The target is the LtfC/p132/Gp6 beta-sandwich domain-containing protein.

Target sequence: MIGNVAIVDRINLIQGQDLAHRWDVPAGDGLPAGTTVTLYMYSHNFSETLGIWPSIDVDTSGASFFIEAEDLEPIPAGARFRVYLIYPDSPKPRLVWILGTVSRQG

Starting minibinder sequence: SNLSDAEKDVLGEQAVLTIAAENADKITPDVFEEMKKIVSQIKSKETILAIGQMLKDILEQAGKVSKKEAEAYKNAIFALAQ

Predicted starting complex, target first:
């Protein structure tokens, strides 16, 4: 159930490679129509926001992201990330869905 | 039922950030005291720091307070991680 426990995950960045990634909704009801999903990347101590990317696609089964390698160049290993949902109905709560760290391979 | 510390911290983060988004035009002193009370129950310093940075980002994205004000709110939350 989204809202009680965030999924802990890892984003692995490969030097020179675009990030194309999808997170699927776990068992249960799908994402309501109109849900927005946004990926935030932060410095390891959260002192700086390193990037903010809306998903390129949201459907009932999850959300997909595409981020060009050039935009990922400044993201170091050890960066932190969180993926937030905003549901379409009022009130529009911001829910943490996924969180974790960034690793690099290259 | 019994929630783990991690589950309580996630729920605390979601509650604070929802209050922040609902009040992004103006955070009254009473609202901010409520937010700080929730944060004071959070055990993970990482979660408290994430709340502070996301609060700044929410306020800046709403565009109703100055960047200096948004930074001050972040710093007030960061102080609770000390």
């Amino acid at each position: 159930m989204i809202g009680n426990v965030a999924i802990v995950d890892r984003i692995n960045l490969i030097q020179g490679q675009d990030l194309a990634h999808r997170w699927d909704v776990p068992a249960g009801d799908g994402l309501p129509a109109g849900t927005t999903v946004t990926l935030y990347m932060y410095s390891h101590n959260f002192s700086e926001t390193l990037g903010i990317w809306p998903s390129i696609d949201v459907d009932t089964s999850g959300a997909s992201f595409f981020i060009e390698a050039e935009d990922l160049e400044p993201i170091p290993a050890g960066a932190r990330f969180r993926v937030y949902l905003i549901y379409p109905d009022s009130p529009k709560p911001r829910l943490v869905w996924i969180l974790g760290t960034v690793s690099r391979q290259g | 039922s019994n929630l783990s510390d991690a589950e309580k911290d996630v729920l605390g983060e979601q509650a604070v950030l929802t209050i922040a988004a609902e009040n992004a035009d103006k955070i009254t002193p009473d609202v901010f005291e409520e937010m700080k009370k929730i944060v004071s129950q959070i055990k993970s310093k990482e979660t408290i720091l994430a709340i502070g940075q996301m609060l700044k980002d929410i306020l800046e994205q709403a565009g109703k307070v100055s960047k200096k004000e948004a930074e001050a709110y972040k710093n007030a939350i960061f102080a609770l991680a000390q």

All structures and changes in binding described here are computed predictions, not laboratory measurements.

## Candidate 1: V10Y, L11R

In the binder's first helix, V10 rests against target V96, while L11 only grazes target G3 and N4. With V10Y and L11R, predicted affinity is much higher, and this candidate becomes the template, the design on which further changes are made.

Y10 keeps the contact with target V96, extends to N4 and V5, and hydrogen-bonds to the G3 backbone. R11 merely brushes target N4, and binder Q14 loses its contact with G3. Tyrosine, which offers both a broad ring and a hydroxyl, seems the likelier contributor, although the changes are not tested separately.

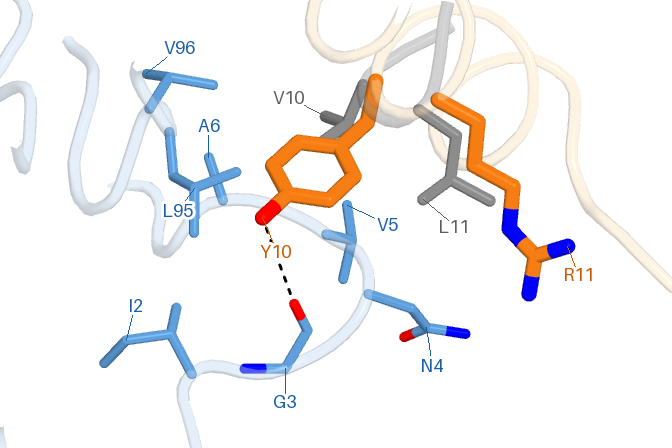
V10Y and L11R beside target G3, N4, V5 and V96, with old side chains gray, new ones orange and target residues blue. These views use one predicted model apiece and draw its polar contacts as dashes; some don't hold up in repeat predictions, and the text doesn't count them.

## Candidate 2: E22K, L49T, Q61D

E22K reverses a helix 1 charge at the edge of target P91. In helix 3, L49T shortens a side chain lying against target F46, and Q61D adds a charge where glutamine skims target Y40. Predicted affinity is much lower, and the binder cannot be placed reliably. Lost hydrophobic cover for F46 is one possible cause. The template stands.

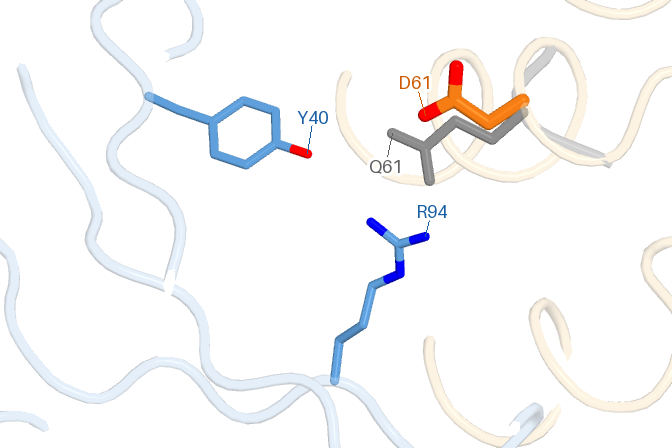
Q61D, overlaid on the template's pose, near target Y40 and R94.

## Candidate 3: R11L, F78L

R11L restores the original leucine where arginine lightly meets target N4. F78L removes a helix 4 ring on the fringe of target F46 and S47. The pair gives lower predicted affinity and is not kept.

L11 grazes target G3 and N4, and L78 has no lasting contact. Binder Q53 loses its hydrogen bonds to the target backbone at F46 and S47, although it now meets E48; binder T18 gains a bond to the target R94 backbone, and D57 settles against target Y40. The F78 ring may help support the arrangement around Q53.

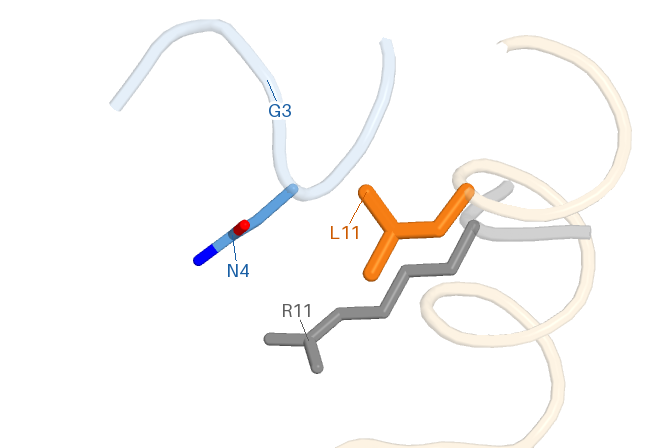
R11L beside target G3 and N4.

## Candidate 4: E7Y, A50L

Both changes add bulk, E7Y in helix 1 at the margin of target N4 and V5, and A50L in helix 3, where alanine nestles against target F46 and R82. Here predicted affinity is far lower than the template's, and no dependable complex emerges. Leucine may crowd a space suited to a methyl group, though the tyrosine could also be responsible.

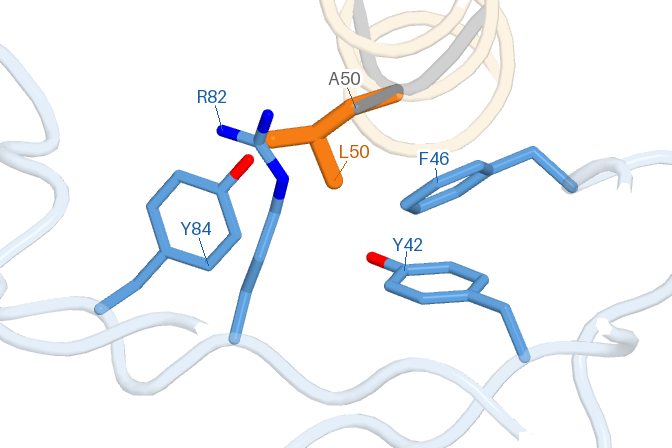
A50L, overlaid on the template's pose, among target Y42, F46, R82 and Y84.

## Candidate 5: S44D

S44 lies in a binder loop and makes no persistent contact with the target. S44D alone leaves predicted affinity much lower and the binding arrangement uncertain, so the template keeps its serine. The contacts do not explain this result.

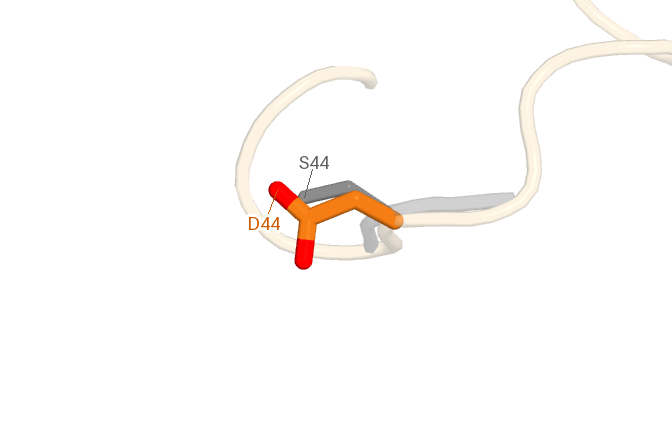
S44D, overlaid on the template's pose, with no target residue near enough to show.

## Candidate 6: Y10R, Q14K, A50M

Y10R replaces the ring that spans target G3, N4, V5 and V96. Q14K alters the helix 1 neighbor of target L95, and A50M lengthens the residue facing target F46 and R82. The result is a far lower predicted affinity, without a well-defined pose. Each change is suspect, since two bring charge to largely nonpolar contacts and the third may be too large.

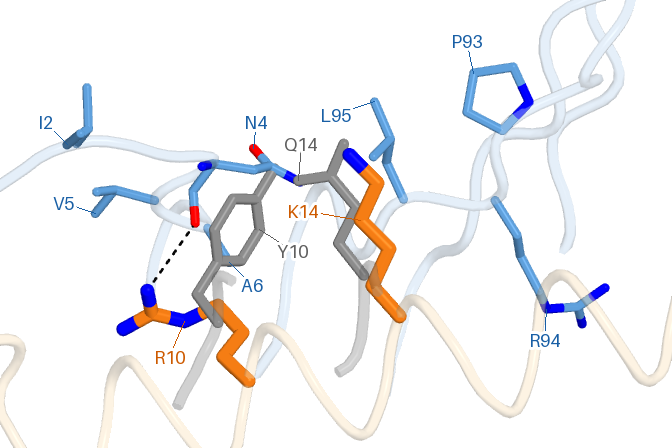
Y10R and Q14K with target N4, V5, R94 and L95.

## Candidate 7: D57E

D57, in helix 3, makes marginal contact with target Y40 and I52. D57E preserves its charge and adds one methylene group. Predicted affinity is much lower, and the binder's position is unresolved. The longer side chain may hold its carboxylate unfavorably near Y40, but such light contacts offer little explanation for so large an effect.

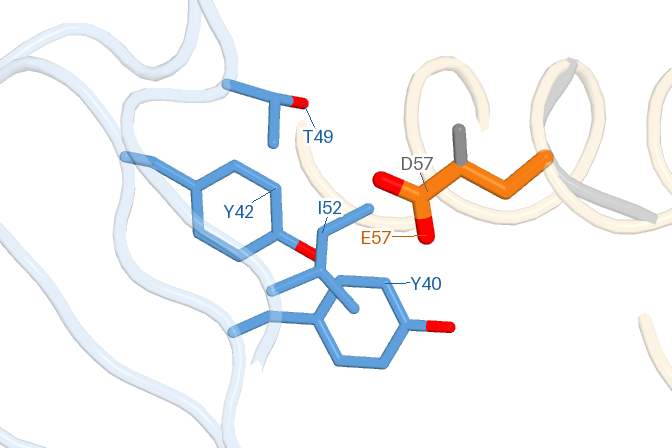
D57E, overlaid on the template's pose, near target Y40, Y42, T49 and I52.

## Candidate 8: L17A, M54N, F78Q

L17A trims a helix 1 leucine that leans on target R94. M54N puts an amide where helix 3 meets target Y40, Y84 and R94, and F78Q puts another at the edge of target F46 and S47. Together they make predicted affinity far lower, leaving no trustworthy placement. The likely cost is nonpolar surface against the target's tyrosine rings and the aliphatic stem of R94.

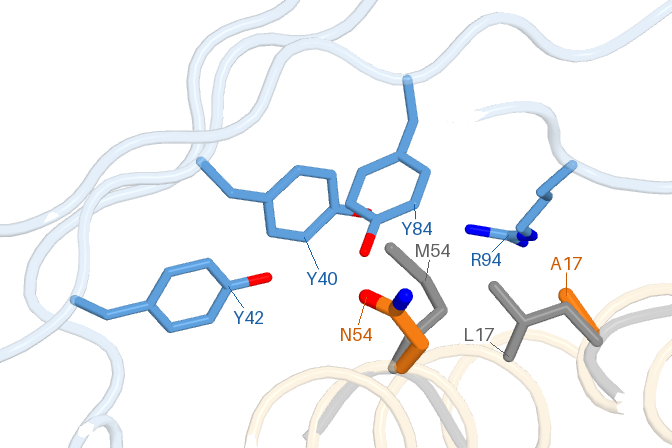
M54N and L17A, overlaid on the template's pose, with target Y40, Y84 and R94.

## Candidate 9: A21R, L49V

A21R introduces a long cationic side chain where helix 1 just reaches target K92, and L49V shortens the residue against target F46. Relative to the template, predicted affinity is much lower, and the new contacts cannot be assigned. Arginine might repel K92 or nearby R94, while valine may fall short of F46 and suits a helix less well than leucine.

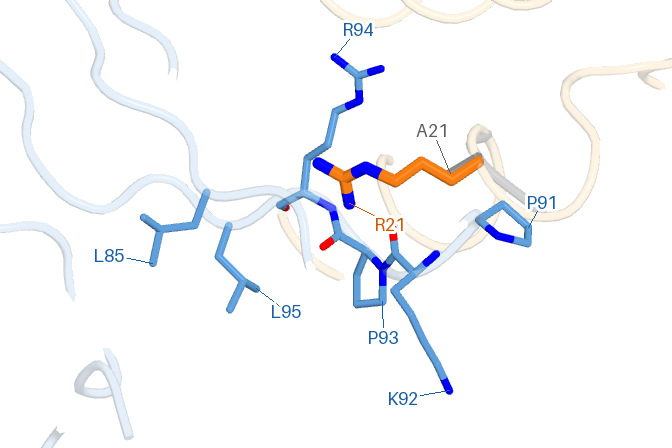
A21R, overlaid on the template's pose, near target P91, K92, P93 and R94.

## Candidate 10: E22A, L49E, A50W

E22A removes an acid bordering target P91, L49E places one against target F46, and A50W replaces the methyl group beside target F46 and R82 with an indole. This candidate has a far lower predicted affinity and no settled binding mode. Charge against an aromatic face and crowding at binder position 50 are both plausible causes.

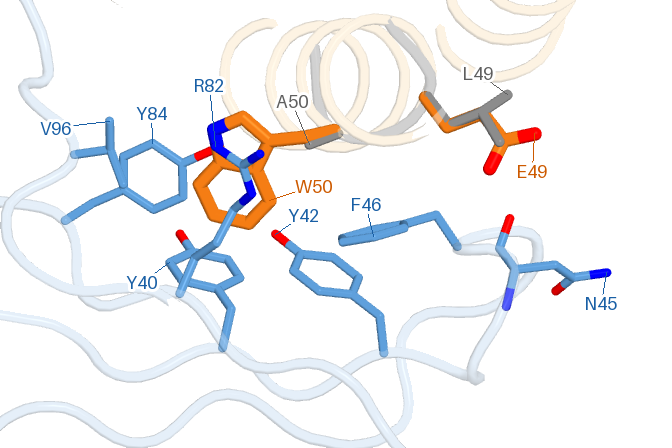
A50W and L49E, overlaid on the template's pose, among target Y42, F46, R82 and Y84.

## Candidate 11: A21R, D57E, K74G

A21R and D57E return alongside K74G in helix 4. The original residues all make slight contacts: A21 with target K92, D57 with target Y40 and I52, and K74 with target S47. Predicted affinity is again much lower, with the complex poorly defined. D57E does comparable harm alone and may suffice here, so little can be concluded about its companions.

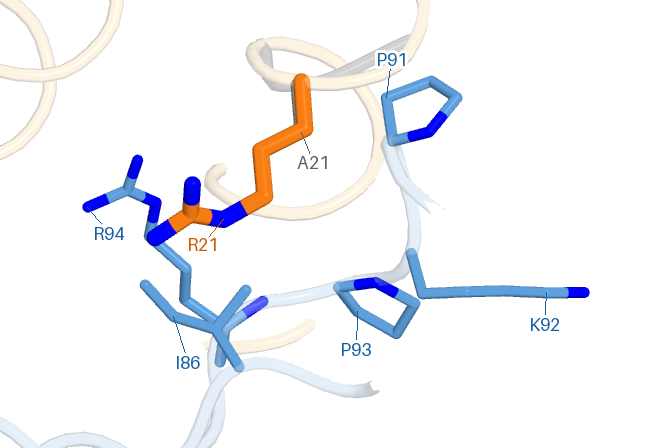
A21R, overlaid on the template's pose, beside target I86, P91, K92 and R94.

## Candidate 12: Y10M, A21V, T47A

Y10M removes the ring that meets target V96 and the hydroxyl available to the G3 backbone. A21V enlarges a residue grazing target K92, and T47A trims a helix 3 residue grazing target R82. Predicted affinity comes out lower, and the template is retained.

M10 lies along target G3 to A6 but has neither the hydrogen bond nor the V96 contact. V21 skims target R94, and A47 skims R82. Binder T18 and D57 gain hydrogen bonds to target R94 and T49, respectively, whereas Q53 loses those to the target F46 and S47 backbone. The losses at positions 10 and 53 may outweigh these gains.

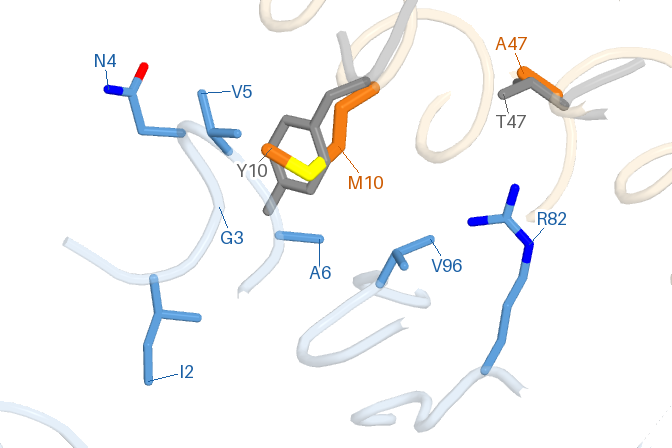
Y10M and T47A with target G3 to A6, R82 and V96.

## Candidate 13: Q14E

Binder Q14 sits against target L95, and Q14E makes it negative with almost no difference in shape. On its own, this change makes predicted affinity much lower, and no reliable pose remains. A carboxylate is costly to withdraw from water, and a neighboring leucine would probably offer it no compensation.

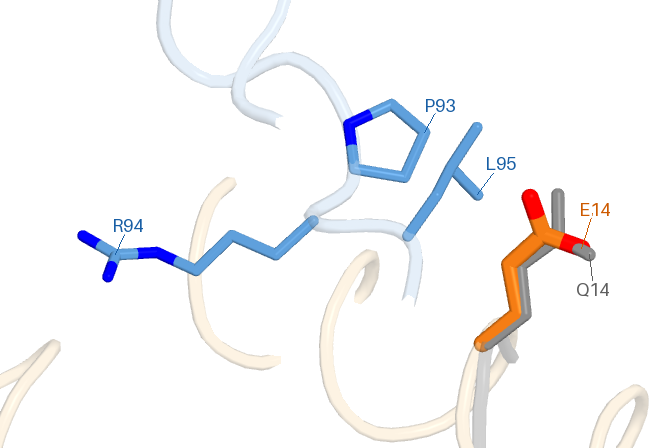
Q14E, overlaid on the template's pose, beside target P93, R94 and L95.

## Candidate 14: Y10L, K74G, F78M

Y10L puts a smaller hydrophobe where tyrosine engages target G3 to V5 and V96. K74G and F78M alter helix 4 residues that lightly meet target S47 and, for F78, also F46. The combination has lower predicted affinity and is set aside.

L10 contacts target A6 and L99 instead, with no hydrogen bond. G74 has no stable contact, and M78 brushes target F46. Binder R11, Q14 and T18 gain contacts, but A50 parts from target R82. As with methionine, hydrophobicity alone appears not to replace tyrosine, though the helix 4 changes may share the blame.

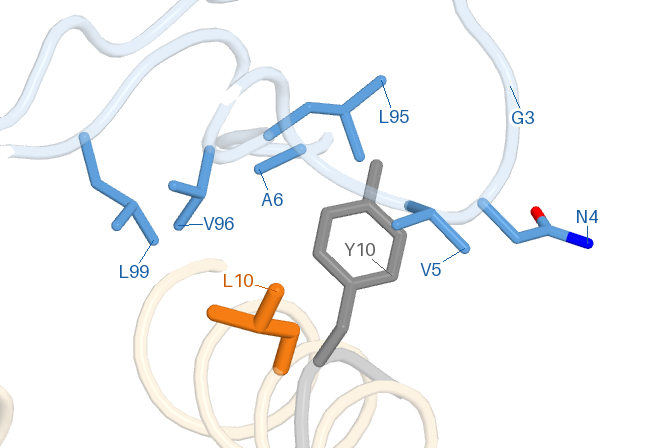
Y10L among target G3 to A6, V96 and L99.

## Candidate 15: R11L, Q14F, S44D

The template is still candidate 1. R11L replaces the arginine grazing target N4, Q14F sets a ring beside target L95, and S44D alters the loop residue that lacks a steady target partner. Predicted affinity is much higher, and all three changes enter the template.

F14 fits against target M1, Y87, P93, R94 and L95. L11 also meets M1, binder D57 rests on target Y40, and D44 stays out of contact. The enlarged nonpolar patch around F14 is the likeliest explanation, although Q14F is never isolated. S44D, harmful alone, is tolerated in this setting for reasons the contacts do not reveal.

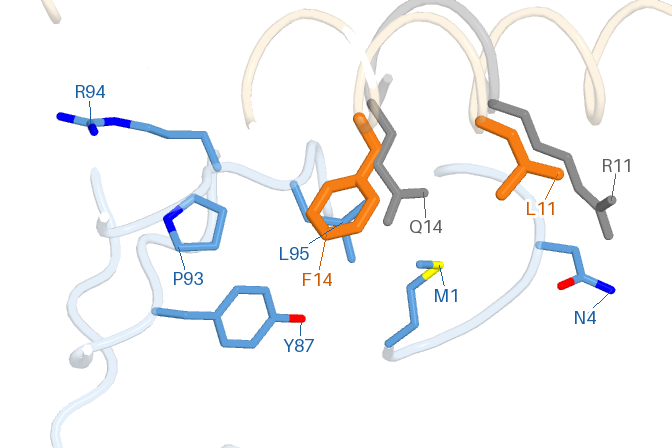
Q14F and R11L with target M1, Y87, P93, R94 and L95.

## Candidate 16: L49M

L49M exchanges the branched leucine against target F46 for a longer, more flexible hydrophobe. Predicted affinity is higher, and the change is carried forward. M49 has the same partner, so it may simply conform better to the ring. Elsewhere, binder Y10 gains a hydrogen bond to the target I2 backbone, and M54 loses contact with target R94.

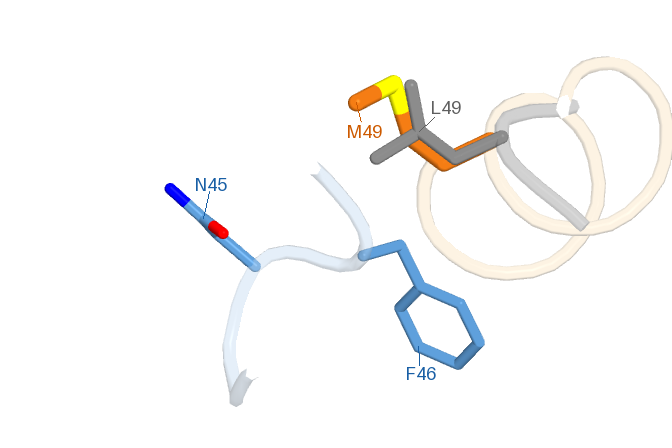
L49M beside target N45 and F46.

## Candidate 17: E7L, Y10L, A21G

In the current template, E7 contacts target N4, and A21 contacts target P91. Y10 bonds to the target I2 backbone amid M1, N4 to A6, L95 and V96. With E7L, Y10L and A21G, predicted affinity is far lower, and the binder has no clear placement. Losing the tyrosine's network probably contributes, and glycine may loosen helix 1. Y10L accompanies a milder decline in candidate 14, so it need not account for everything.

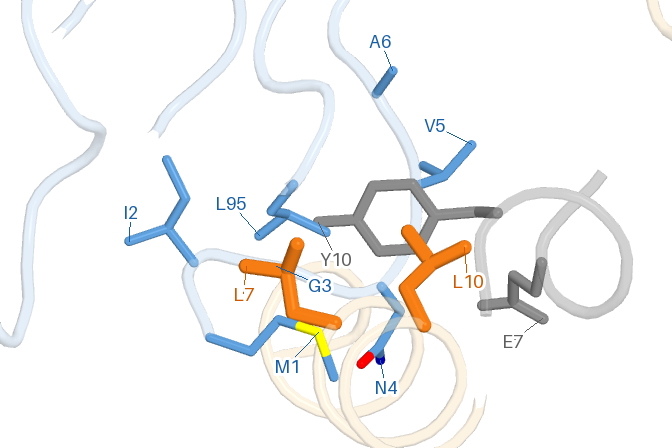
Y10L and E7L, overlaid on the template's pose, near target M1 to A6 and L95.

## The resulting design

The best design overall is candidate 16, which carries V10Y, Q14F, S44D and L49M, with position 11 back to leucine. Its interface is modelled with confidence, and its predicted affinity is much higher than that of the starting design.

Final sequence: SNLSDAEKDYLGEFAVLTIAAENADKITPDVFEEMKKIVSQIKDKETIMAIGQMLKDILEQAGKVSKKEAEAYKNAIFALAQ

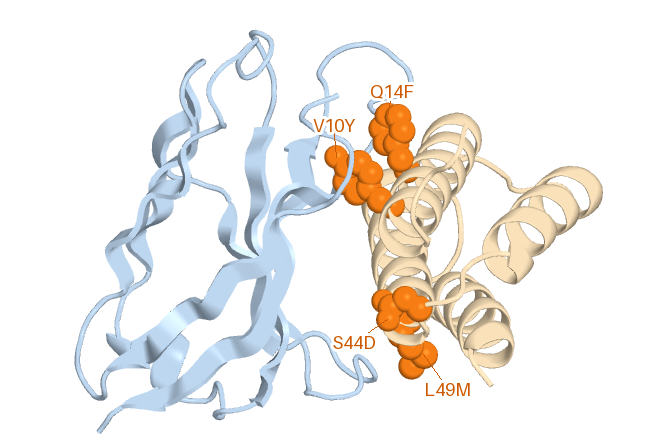
The final complex, with the target pale blue, the binder pale orange and side chains that differ from the start as orange spheres.

The predictions favor a binder with two aromatic residues on helix 1. Tyrosine at position 10 combines packing with a hydrogen bond to the target's N-terminal backbone, and phenylalanine at 14 covers target M1 and P93 to L95. Binder L11 and L17 extend this nonpolar surface. E13, never varied, forms a salt bridge with target R82 and a hydrogen bond with Y84.

On helix 3, they favor methionine at 49 against target F46 and, judging only from combined changes, a small residue at 50 and a hydrophobe at 54 against target Y40 and Y84. Polar binder residues complete the modelled interface: E46 pairs with target R80, Q53 bonds to target F46, S47 and T49, and D57 bonds to target Y40.

The clearest substitutions to avoid are glutamate at 14 or 57, while aspartate at 44 depends on its context. With less certainty, the predictions also disfavor replacing Y10 or F78, arginine at 21, short or charged residues at 49, and added bulk at 50.